Scientist: The target is a bacterial CYTH domain-containing protein.

Target sequence: MLTPAKNIEIKAKAHNWTKLQHTVAALSDTPVEVLKQEDIFFPAQTGRLKLRIFDSSYGELIHYERPNVAQTKESSYIISKTNDPISLKITLSNALGVVGVVKKTRLLYFTGQTRIHLDDVVGLGNFLELEYVLKSEEKINIANEIVLDLMRYLEITNNDLINCAYIDLLAAL

Starting minibinder: MTEAEKIVLALAEKFIDVAANGEEAMGLKAKIYLLEKGISSETIDRVGDEFADSEGYPDYREARNR

This is the structural model for those sequences.
Amino acid sequence: MLTPAKNIEIKAKAHNWTKLQHTVAALSDTPVEVLKQEDIFFPAQTGRLKLRIFDSSYGELIHYERPNVAQTKESSYIISKTNDPISLKITLSNALGVVGVVKKTRLLYFTGQTRIHLDDVVGLGNFLELEYVLKSEEKINIANEIVLDLMRYLEITNNDLINCAYIDLLAAL
Amino acid sequence: MTEAEKIVLALAEKFIDVAANGEEAMGLKAKIYLLEKGISSETIDRVGDEFADSEGYPDYREARNR
């Protein structure tokens, strides 16, 4: 049975990109994973609907809901995987139209239950995301504390926090 | 001593010594581990302070409160 996954997360502008990469690598439990992502956004009645394309043979259709606030926030999402993302892109684009496209290179790291993303976003520049993967509602306070401790260590201040998605930032240019 | 306090103490003996050698990332990873085991920050900080005081790390308490 599919149930929404939930995260406690932040998004922030990154300023010292090379230093940040070294600092995050020191925290990581895993070698970095480099992901190229093209996210195509479609109209949705609720939340956001996007197709994330990694290559010609793999993509993820993602529905998610996330408040537009510049602090730690809870998101929920469901992923439907596809091995034919090109045909799915064309199908959905023809049926629904396209709201916008976000292209990025993501460096993915893990520390404990936290995903750390260092994103180079085409047209926007460099960003950091912290996403604590929730296993239960009783861990929300622990997740918030861990995300805040990580922000402090990474020298991310409240002024760095972004309250909206990359697609929103691109639309405001 | 509770099981939570024993776990914190065992790690405090390791990560306070490591932090004295300038390895702050390992200290943070240890704290994250303890938090994910469900041990409160209050317990972590109290046991760590008591250990540091007893083992002669007098600056530890002030440094972690920054």
């Amino acid at each position: 049975m599919l149930t929404p996954a939930k995260n406690i997360e932040i998004k922030a502008k990154a300023h010292n990109w090379t230093k940040l990469q070294h600092t995050v690598a020191a925290l990581s439990d895993t070698p970095v994973e480099v992901l190229k992502q093209e996210d195509i956004f479609f109209p949705a009645q609720t939340g956001r609907l996007k197709l994330r394309i990694f290559d010609s043979s793999y993509g993820e259709l993602i529905h998610y809901e996330r408040p537009n606030v510049a602090q730690t926030k809870e998101s929920s999402y469901i992923i439907s995987k596809t091995n034919d993302p090109i045909s799915l892109k064309i199908t959905l684009s023809n049926a629904l139209g396209v709201v916008g496209v976000v292209k990025k290179t993501r460096l993915l790291y893990f520390t404990g239950q936290t995903r750390i993303h260092l994103d180079d976003v085409v047209g926007l520049g460099n960003f950091l995301e912290l996403e604590y993967v929730l296993k239960s509602e009783e861990k929300i306070n622990i997740a918030n504390e861990i995300v805040l401790d990580l922000m402090r260590y990474l020298e991310i201040t409240n002024n760095d926090l972004i309250n909206c998605a990359y697609i929103d930032l691109l639309a405001a240019l | 001593m509770t099981e939570a306090e024993k776990i914190v103490l065992a790690l405090a003996e390791k990560f306070i010594d490591v932090a004295a050698n300038g390895e702050e990332a390992m200290g943070l990873k240890a704290k994250i581990y303890l938090l994910e085991k469900g041990i409160s920050s209050e317990t972590i900080d109290r046991v760590g302070d008591e250990f540091a005081d007893s083992e002669g790390y007098p600056d530890y308490r002030e440094a972690r409160n920054r």

Colleague: Every structure and every effect on binding we discuss is a computational prediction rather than a measurement.

Scientist: What does A25L/G48T do to the binder?

Colleague: Predicted affinity increases, and this becomes the working design. On the binder's second helix, Ala25 touches only target Ala26, while the longer Leu25 also reaches target Leu27 and Tyr153. Position 48, on the third helix, makes no lasting contact either way. Fuller hydrophobic packing could help, but neither substitution is tested alone.

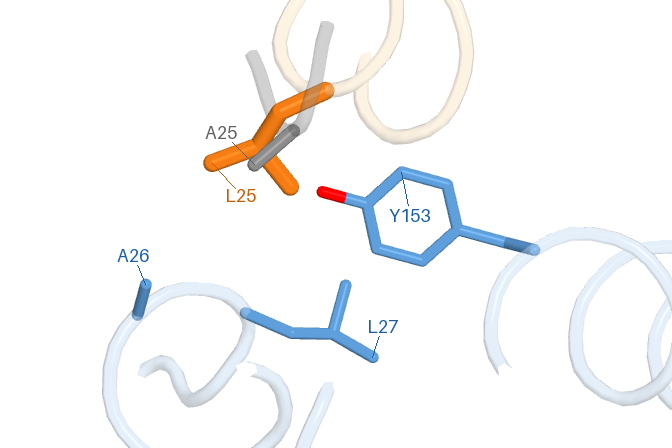
A25L beside target Ala26, Leu27 and Tyr153, with the old side chain gray, the new one orange and target residues blue. Dashes in these pictures mark polar contacts in a single prediction; some don't hold up in repeat predictions, and the text doesn't count them.

Scientist: What about E24D/L25T/K31I/L35V?

Colleague: Predicted binding is far weaker, and no reliable bound arrangement emerges. In the working design, Lys31 forms salt bridges with target Glu145 and Asp149, and Leu35 rests on target Ile142, Glu145 and Ile146. Isoleucine cannot pair with those acids and valine has less reach, though shortening binder residues 24 and 25 may contribute too.

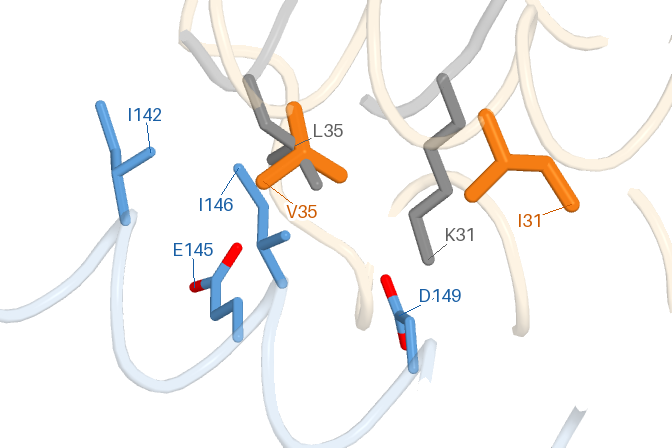
L35V and K31I near target Ile142, Glu145, Ile146 and Asp149.

Scientist: And A30I/D45Y?

Colleague: That pair is expected to enhance affinity, so it joins the working design. Neither position, on the second and third helices, touches the target consistently before or after. Binder Lys29 gains packing against target Leu27, but the contacts offer little explanation.

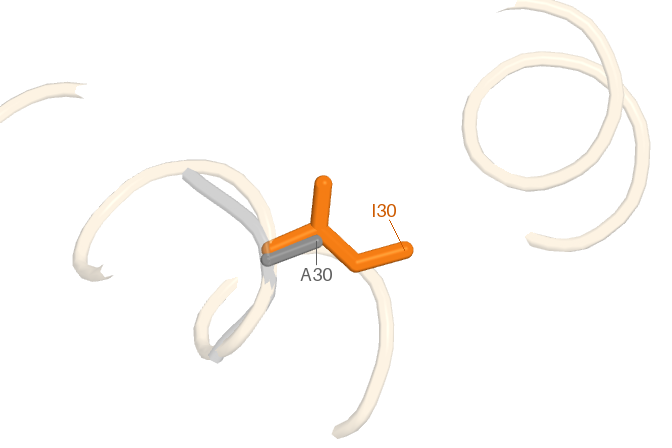
A30I, with no target residue close enough to draw.

Scientist: How does L35M/E36I fare?

Colleague: Predicted affinity decreases sharply. Met35 loses leucine's contact with target Ile142. Binder Glu36 lies against target Gly112, Gln113 and Tyr132 and hydrogen-bonds to the Gln113 backbone. Ile36 cannot make that bond and meets target Thr111 and Gly112 instead. The binder shifts, perhaps because it has lost a polar anchor.

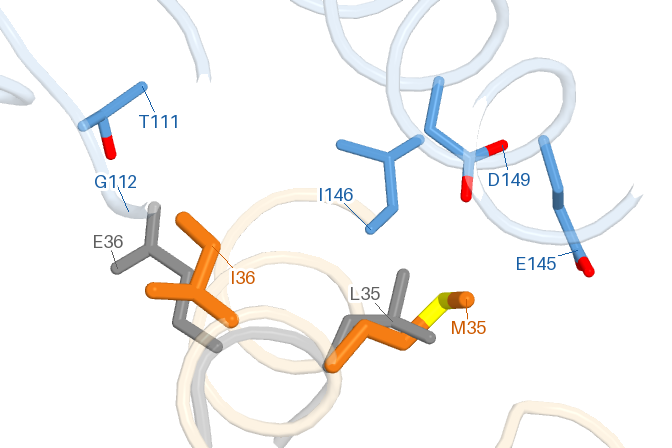
E36I and L35M near target Thr111, Gly112, Glu145 and Ile146, with the old binder laid onto the new pose.

Scientist: What happens with V18A/A20L/E23N/S54R?

Colleague: Predicted binding is stronger, and all four carry forward into the working design. Binder positions 18 and 20 are on the first helix, 23 is in a loop and 54 is on the third helix. None holds a target contact before or after, and Lys29 stops packing against target Leu27, so the interface doesn't explain the gain.

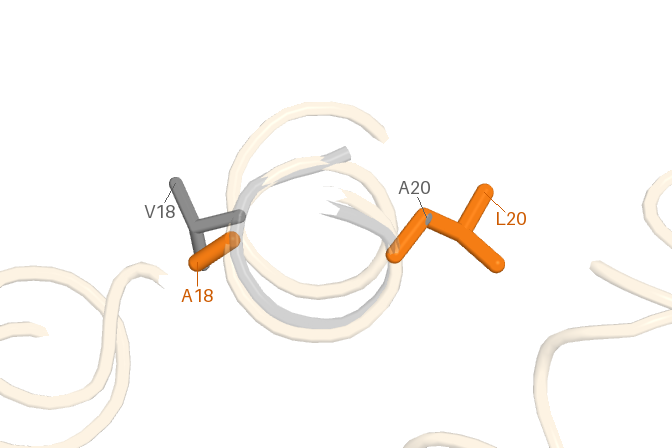
V18A and A20L, with no target residue near enough to show.

Scientist: Suppose we make L25F/L28H/K31E/G38S.

Colleague: That is expected to reduce affinity greatly, and the binder's placement becomes uncertain. Glu31 replaces a lysine paired with target Glu145 and Asp149, which plausibly turns attraction into repulsion. The variant also puts a polar histidine where Leu28 meets target Asp149 and Tyr153, enlarges binder residue 25 and alters a loop glycine that grazes target Ile142.

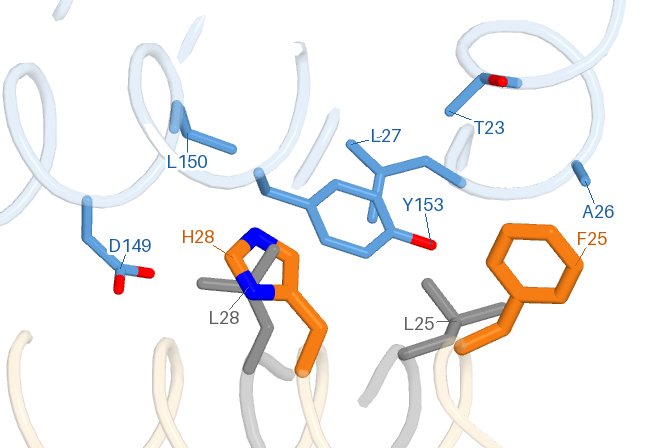
L28H and L25F near target Ala26, Leu27, Asp149, Leu150 and Tyr153.

Scientist: What does A18V/A19F/N21G/L25A give?

Colleague: Predicted affinity decreases. Ala25 keeps target Ala26 and Tyr153 but no longer reaches Leu27, which binder Leu28 and Lys29 now touch. The other substitutions lie on the first helix, without steady target contacts. Glycine might loosen that helix, but the cause isn't isolated.

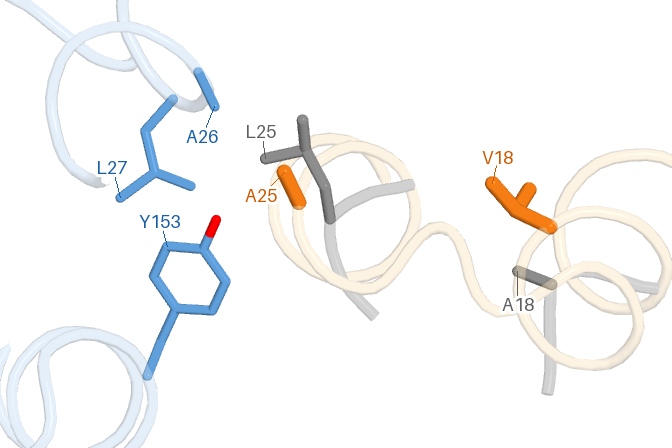
L25A and A18V, with target Ala26, Leu27 and Tyr153.

Scientist: And I32V/E36A?

Colleague: The variant is predicted to bind much more weakly. Binder Ile32 spans target Ile146 and Leu150, whereas valine, a carbon shorter, reaches only Ile146. Ala36 gives up the hydrogen bond to target Gln113 and merely brushes target Tyr132 and Ile146. Both trim the interface, and either could be costly.

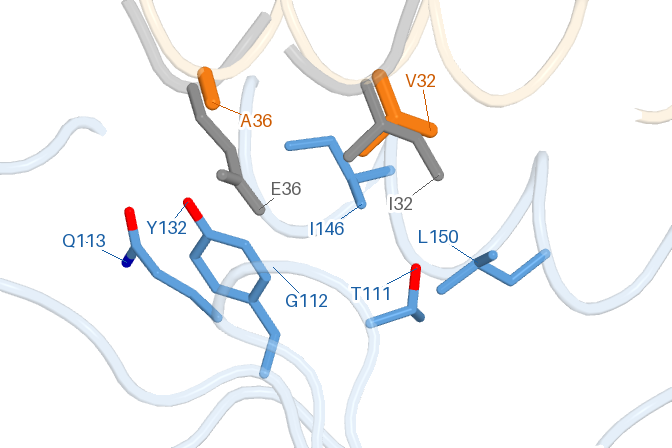
E36A and I32V near target Gly112, Gln113, Tyr132, Ile146 and Leu150.

Scientist: How about E24K/L25V/E36Y/I39V?

Colleague: Expected affinity decreases steeply. Tyr36 lies against target Gln113 and Glu138 without glutamate's backbone hydrogen bond, so bulk doesn't appear to replace that polar link. Lys24 hardly reaches target Tyr153, where Glu24 packs, and Val25 loses that ring altogether. In the binder's loop, Val39 drops a faint contact with target Ile142.

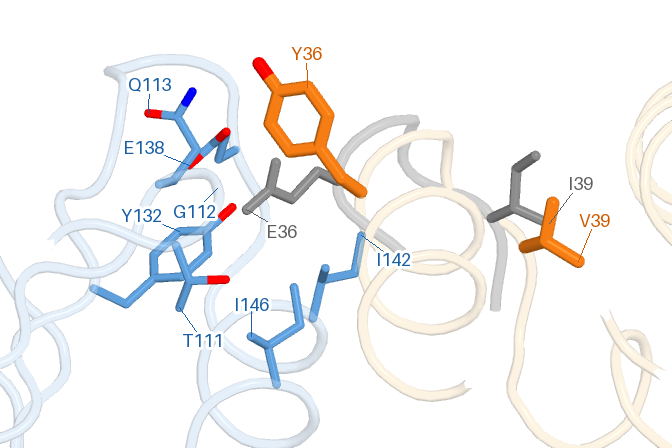
E36Y and I39V near target Gln113, Tyr132, Glu138 and Ile142.

Scientist: What comes of L25A/L34G/F51Y/A52P?

Colleague: Much weaker binding is predicted. Ala25 retains only target Ala26, while binder positions 34, 51 and 52 have no steady contact before or after. Glycine in the second helix and proline in the third may destabilize the fold, since both are poor helix formers.

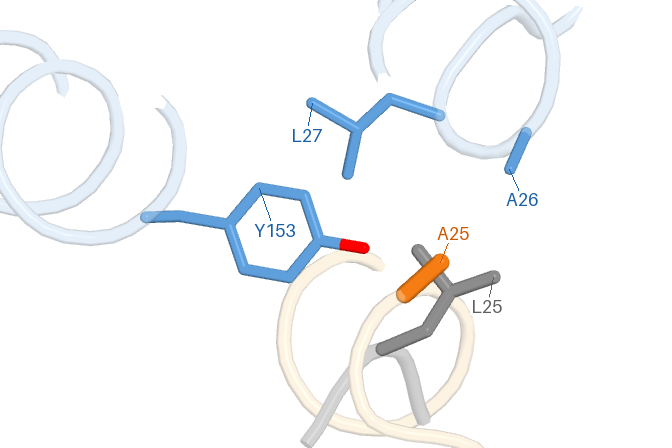
L25A next to target Ala26, Leu27 and Tyr153.

Scientist: And L28V/L35F?

Colleague: Predicted affinity decreases by a large margin. Leu28's contacts with target Asp149 and Tyr153 vanish, as do Leu35's with target Ile142, Glu145 and Ile146. The binder moves, and neither new side chain finds a partner. Valine may be too short, phenylalanine too bulky, or both.

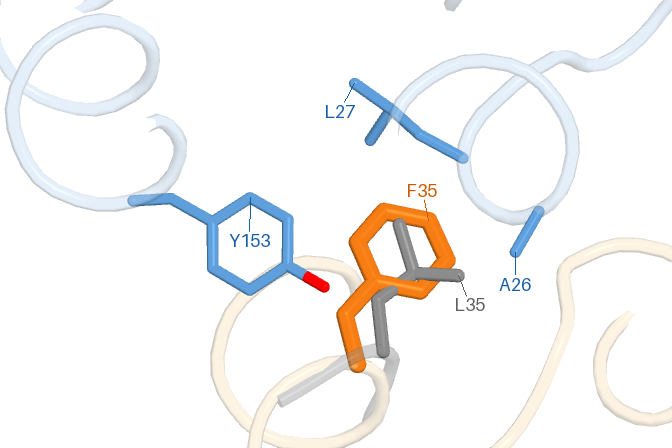
L35F with target Ala26, Leu27 and Tyr153, the old binder overlaid on the new pose.

Scientist: What does L20E/L25A do?

Colleague: Predicted affinity is essentially unchanged, and the working design stays as it is. Binder position 20 remains off the interface. Ala25 loses target Leu27, but binder Leu28 and Lys29 pick it up, and Glu36 gains a hydrogen bond to target Tyr132. These adjustments may compensate.

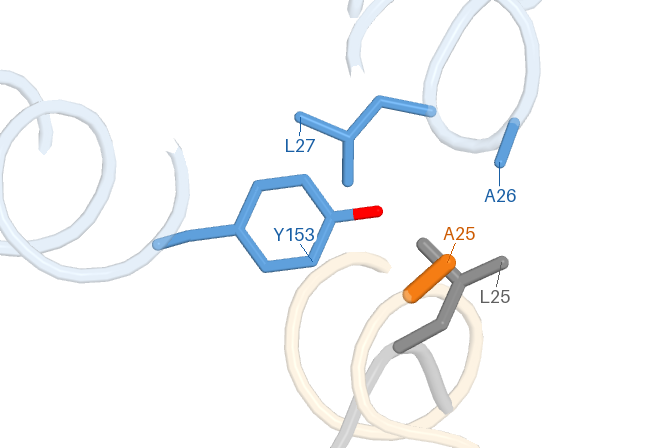
L25A facing target Ala26, Leu27 and Tyr153.

Scientist: And L25A/S40P?

Colleague: Again, predicted binding is about the same, so we keep the working design. The same contacts rearrange, and binder position 40, in a loop, stays clear of the target. Alanine thus seems tolerable at 25, suggesting that the earlier losses involving L25A owe more to the accompanying substitutions.

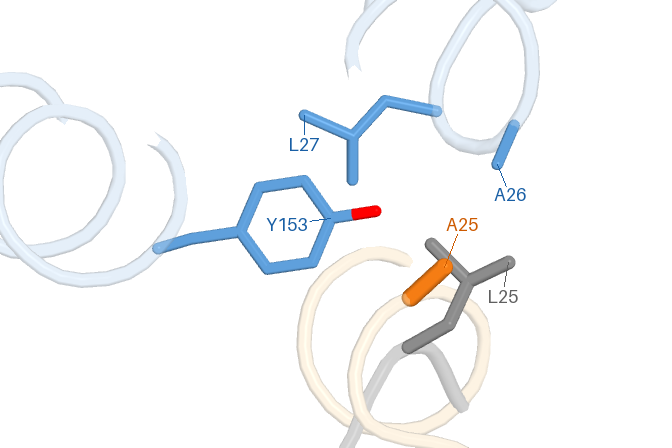
L25A alongside target Ala26, Leu27 and Tyr153.

Scientist: How does L25I/I32L compare?

Colleague: It is expected to reduce affinity. Leu32 still meets target Ile146 and Leu150, but Ile25 keeps only target Ala26. Binder Glu24 also loses target Tyr153, and Leu28 loses target Asp149. Branching near the backbone differs at both positions, so shape may matter even when size is conserved.

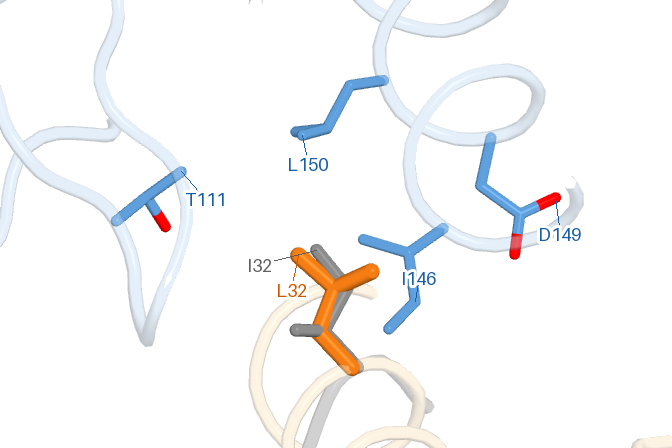
I32L among target Thr111, Ile146, Asp149 and Leu150.

Scientist: What about L28R/L35V?

Colleague: Predicted binding is far weaker, with no dependable pose. Arginine puts a long, charged chain where Leu28 sits against target Asp149 and Tyr153, and valine shortens the side chain facing target Ile142 and Ile146. A nearby acid apparently isn't enough to rescue this combination.

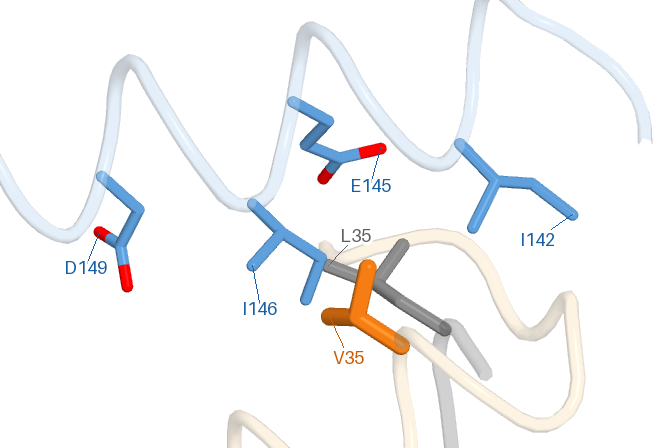
L35V near target Ile142, Glu145, Ile146 and Asp149.

Scientist: And K31Y/E36Q?

Colleague: There is a large decrease in predicted affinity. Tyr31 hydrogen-bonds to target Glu145 but cannot form lysine's salt bridges, and binder Ser41 loses its own bond to that acid. Gln36 preserves the hydrogen bond to the target's Gln113 backbone. That points toward the lost positive charge, although Glu36's charge could matter as well.

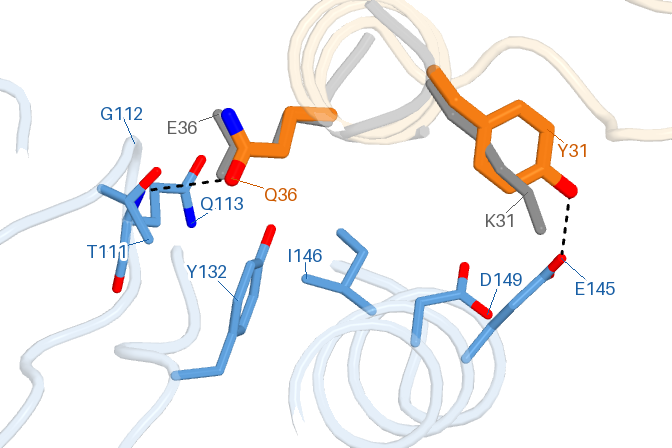
E36Q and K31Y near target Gln113, Tyr132, Glu145 and Asp149.

Scientist: What happens with L25Y/K29Y/I32L/L35M?

Colleague: These are expected to reduce affinity substantially. Binder Lys29 forms a salt bridge with target Asp29 and a hydrogen bond to the target's Leu27 backbone, whereas Tyr29 only grazes Asp29. Tyr25 keeps just target Leu27. Leu32 and Met35 retain the existing partners, so the aromatic replacements look the likelier cause.

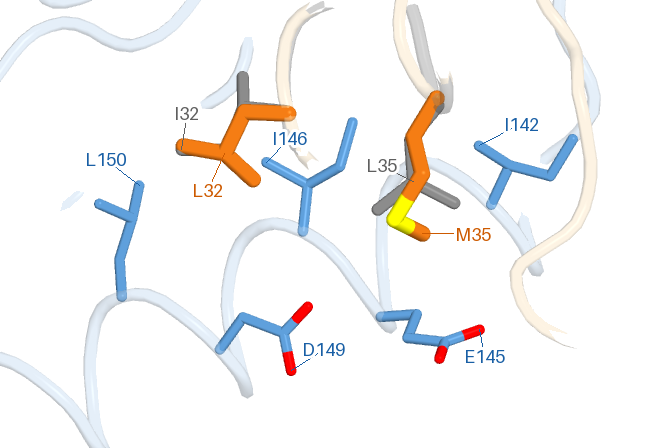
L35M and I32L near target Ile142, Glu145, Ile146 and Leu150.

Scientist: How does E24Q/L35V fare?

Colleague: Predicted affinity decreases markedly. Gln24 still lies against target Tyr153. Val35 keeps target Ile142 and Ile146 but loses Glu145, and binder Ile32 parts from target Leu150. Every variant containing L35V fares badly, which suggests leucine's reach matters, though that substitution never appears alone.

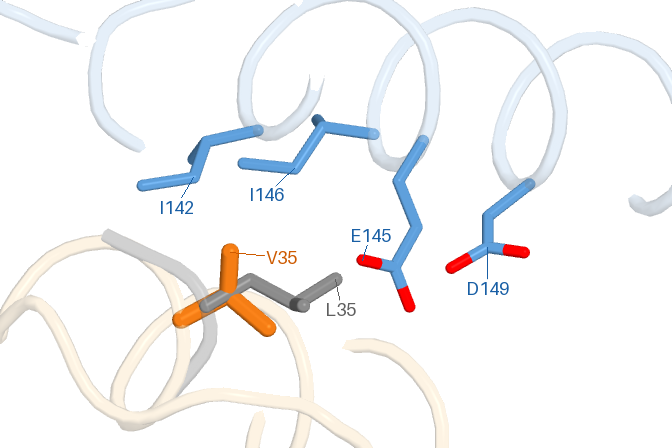
L35V opposite target Ile142, Glu145, Ile146 and Asp149.

Scientist: And E24L/L25N/E36D/I39V?

Colleague: Binding is predicted to be much weaker. Leu24 keeps target Tyr153, while Asn25 trades hydrophobic packing for hydrogen bonds to that tyrosine and the target's Ala26 backbone. The shorter Asp36 bonds to target Tyr132 and Lys139 but loses Gln113. Val39 leaves target Ile142, and binder Lys29 loses its salt bridge and hydrogen bond. The new polar links seemingly cannot repay these losses.

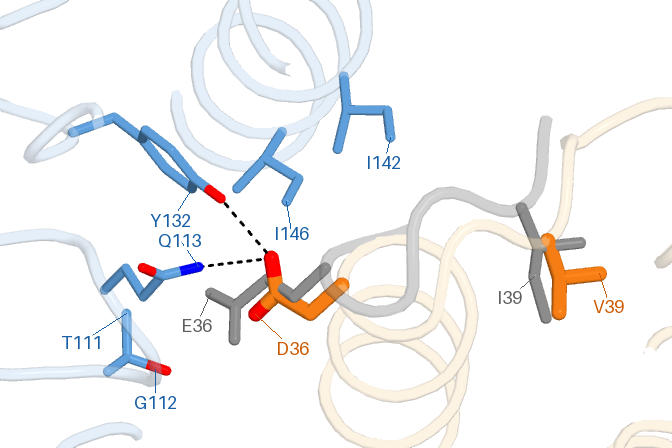
E36D and I39V near target Gly112, Gln113, Tyr132 and Ile142.

Scientist: Which design is best overall?

Colleague: The one combining A25L/G48T, A30I/D45Y and V18A/A20L/E23N/S54R. Its predicted binding is far stronger than the starting design's, and its modelled interface is confident.

Final sequence: MTEAEKIVLALAEKFIDAALNGNELMGLKIKIYLLEKGISSETIYRVTDEFADREGYPDYREARNR

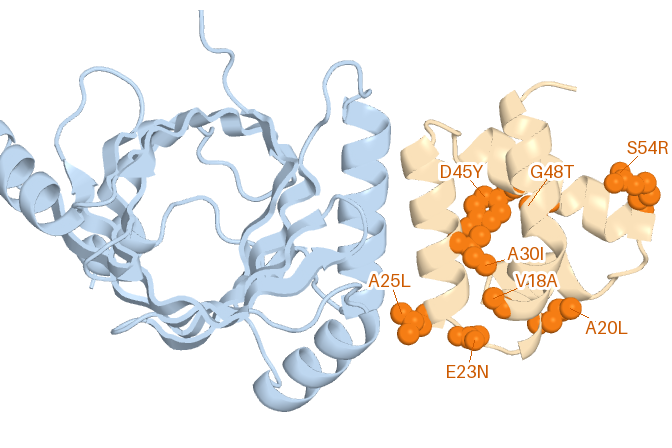
The final complex, with the target pale blue, the binder pale orange and side chains that differ from the start as orange spheres.

Scientist: So what does this target want from a binder?

Colleague: The predictions favor a helix with fitted aliphatic side chains: Leu28 against target Asp149 and Tyr153, Ile32 on target Ile146 and Leu150, and Leu35 on target Ile142, Glu145 and Ile146. Binder position 25 accepts leucine or alanine, beside Glu24 resting on target Tyr153.

Around that core, they favor Lys29 paired with target Asp29, Lys31 with target Glu145 and Asp149, and Glu36 reaching the target's Gln113 backbone. Binder Ser41 adds a hydrogen bond to target Glu145.

They disfavor shortening or enlarging the core residues, replacing those lysines or Glu36, and putting glycine or proline into helices, although combined substitutions leave individual blame uncertain. Positions off the interface deserve attention too, since most of the retained substitutions lie there.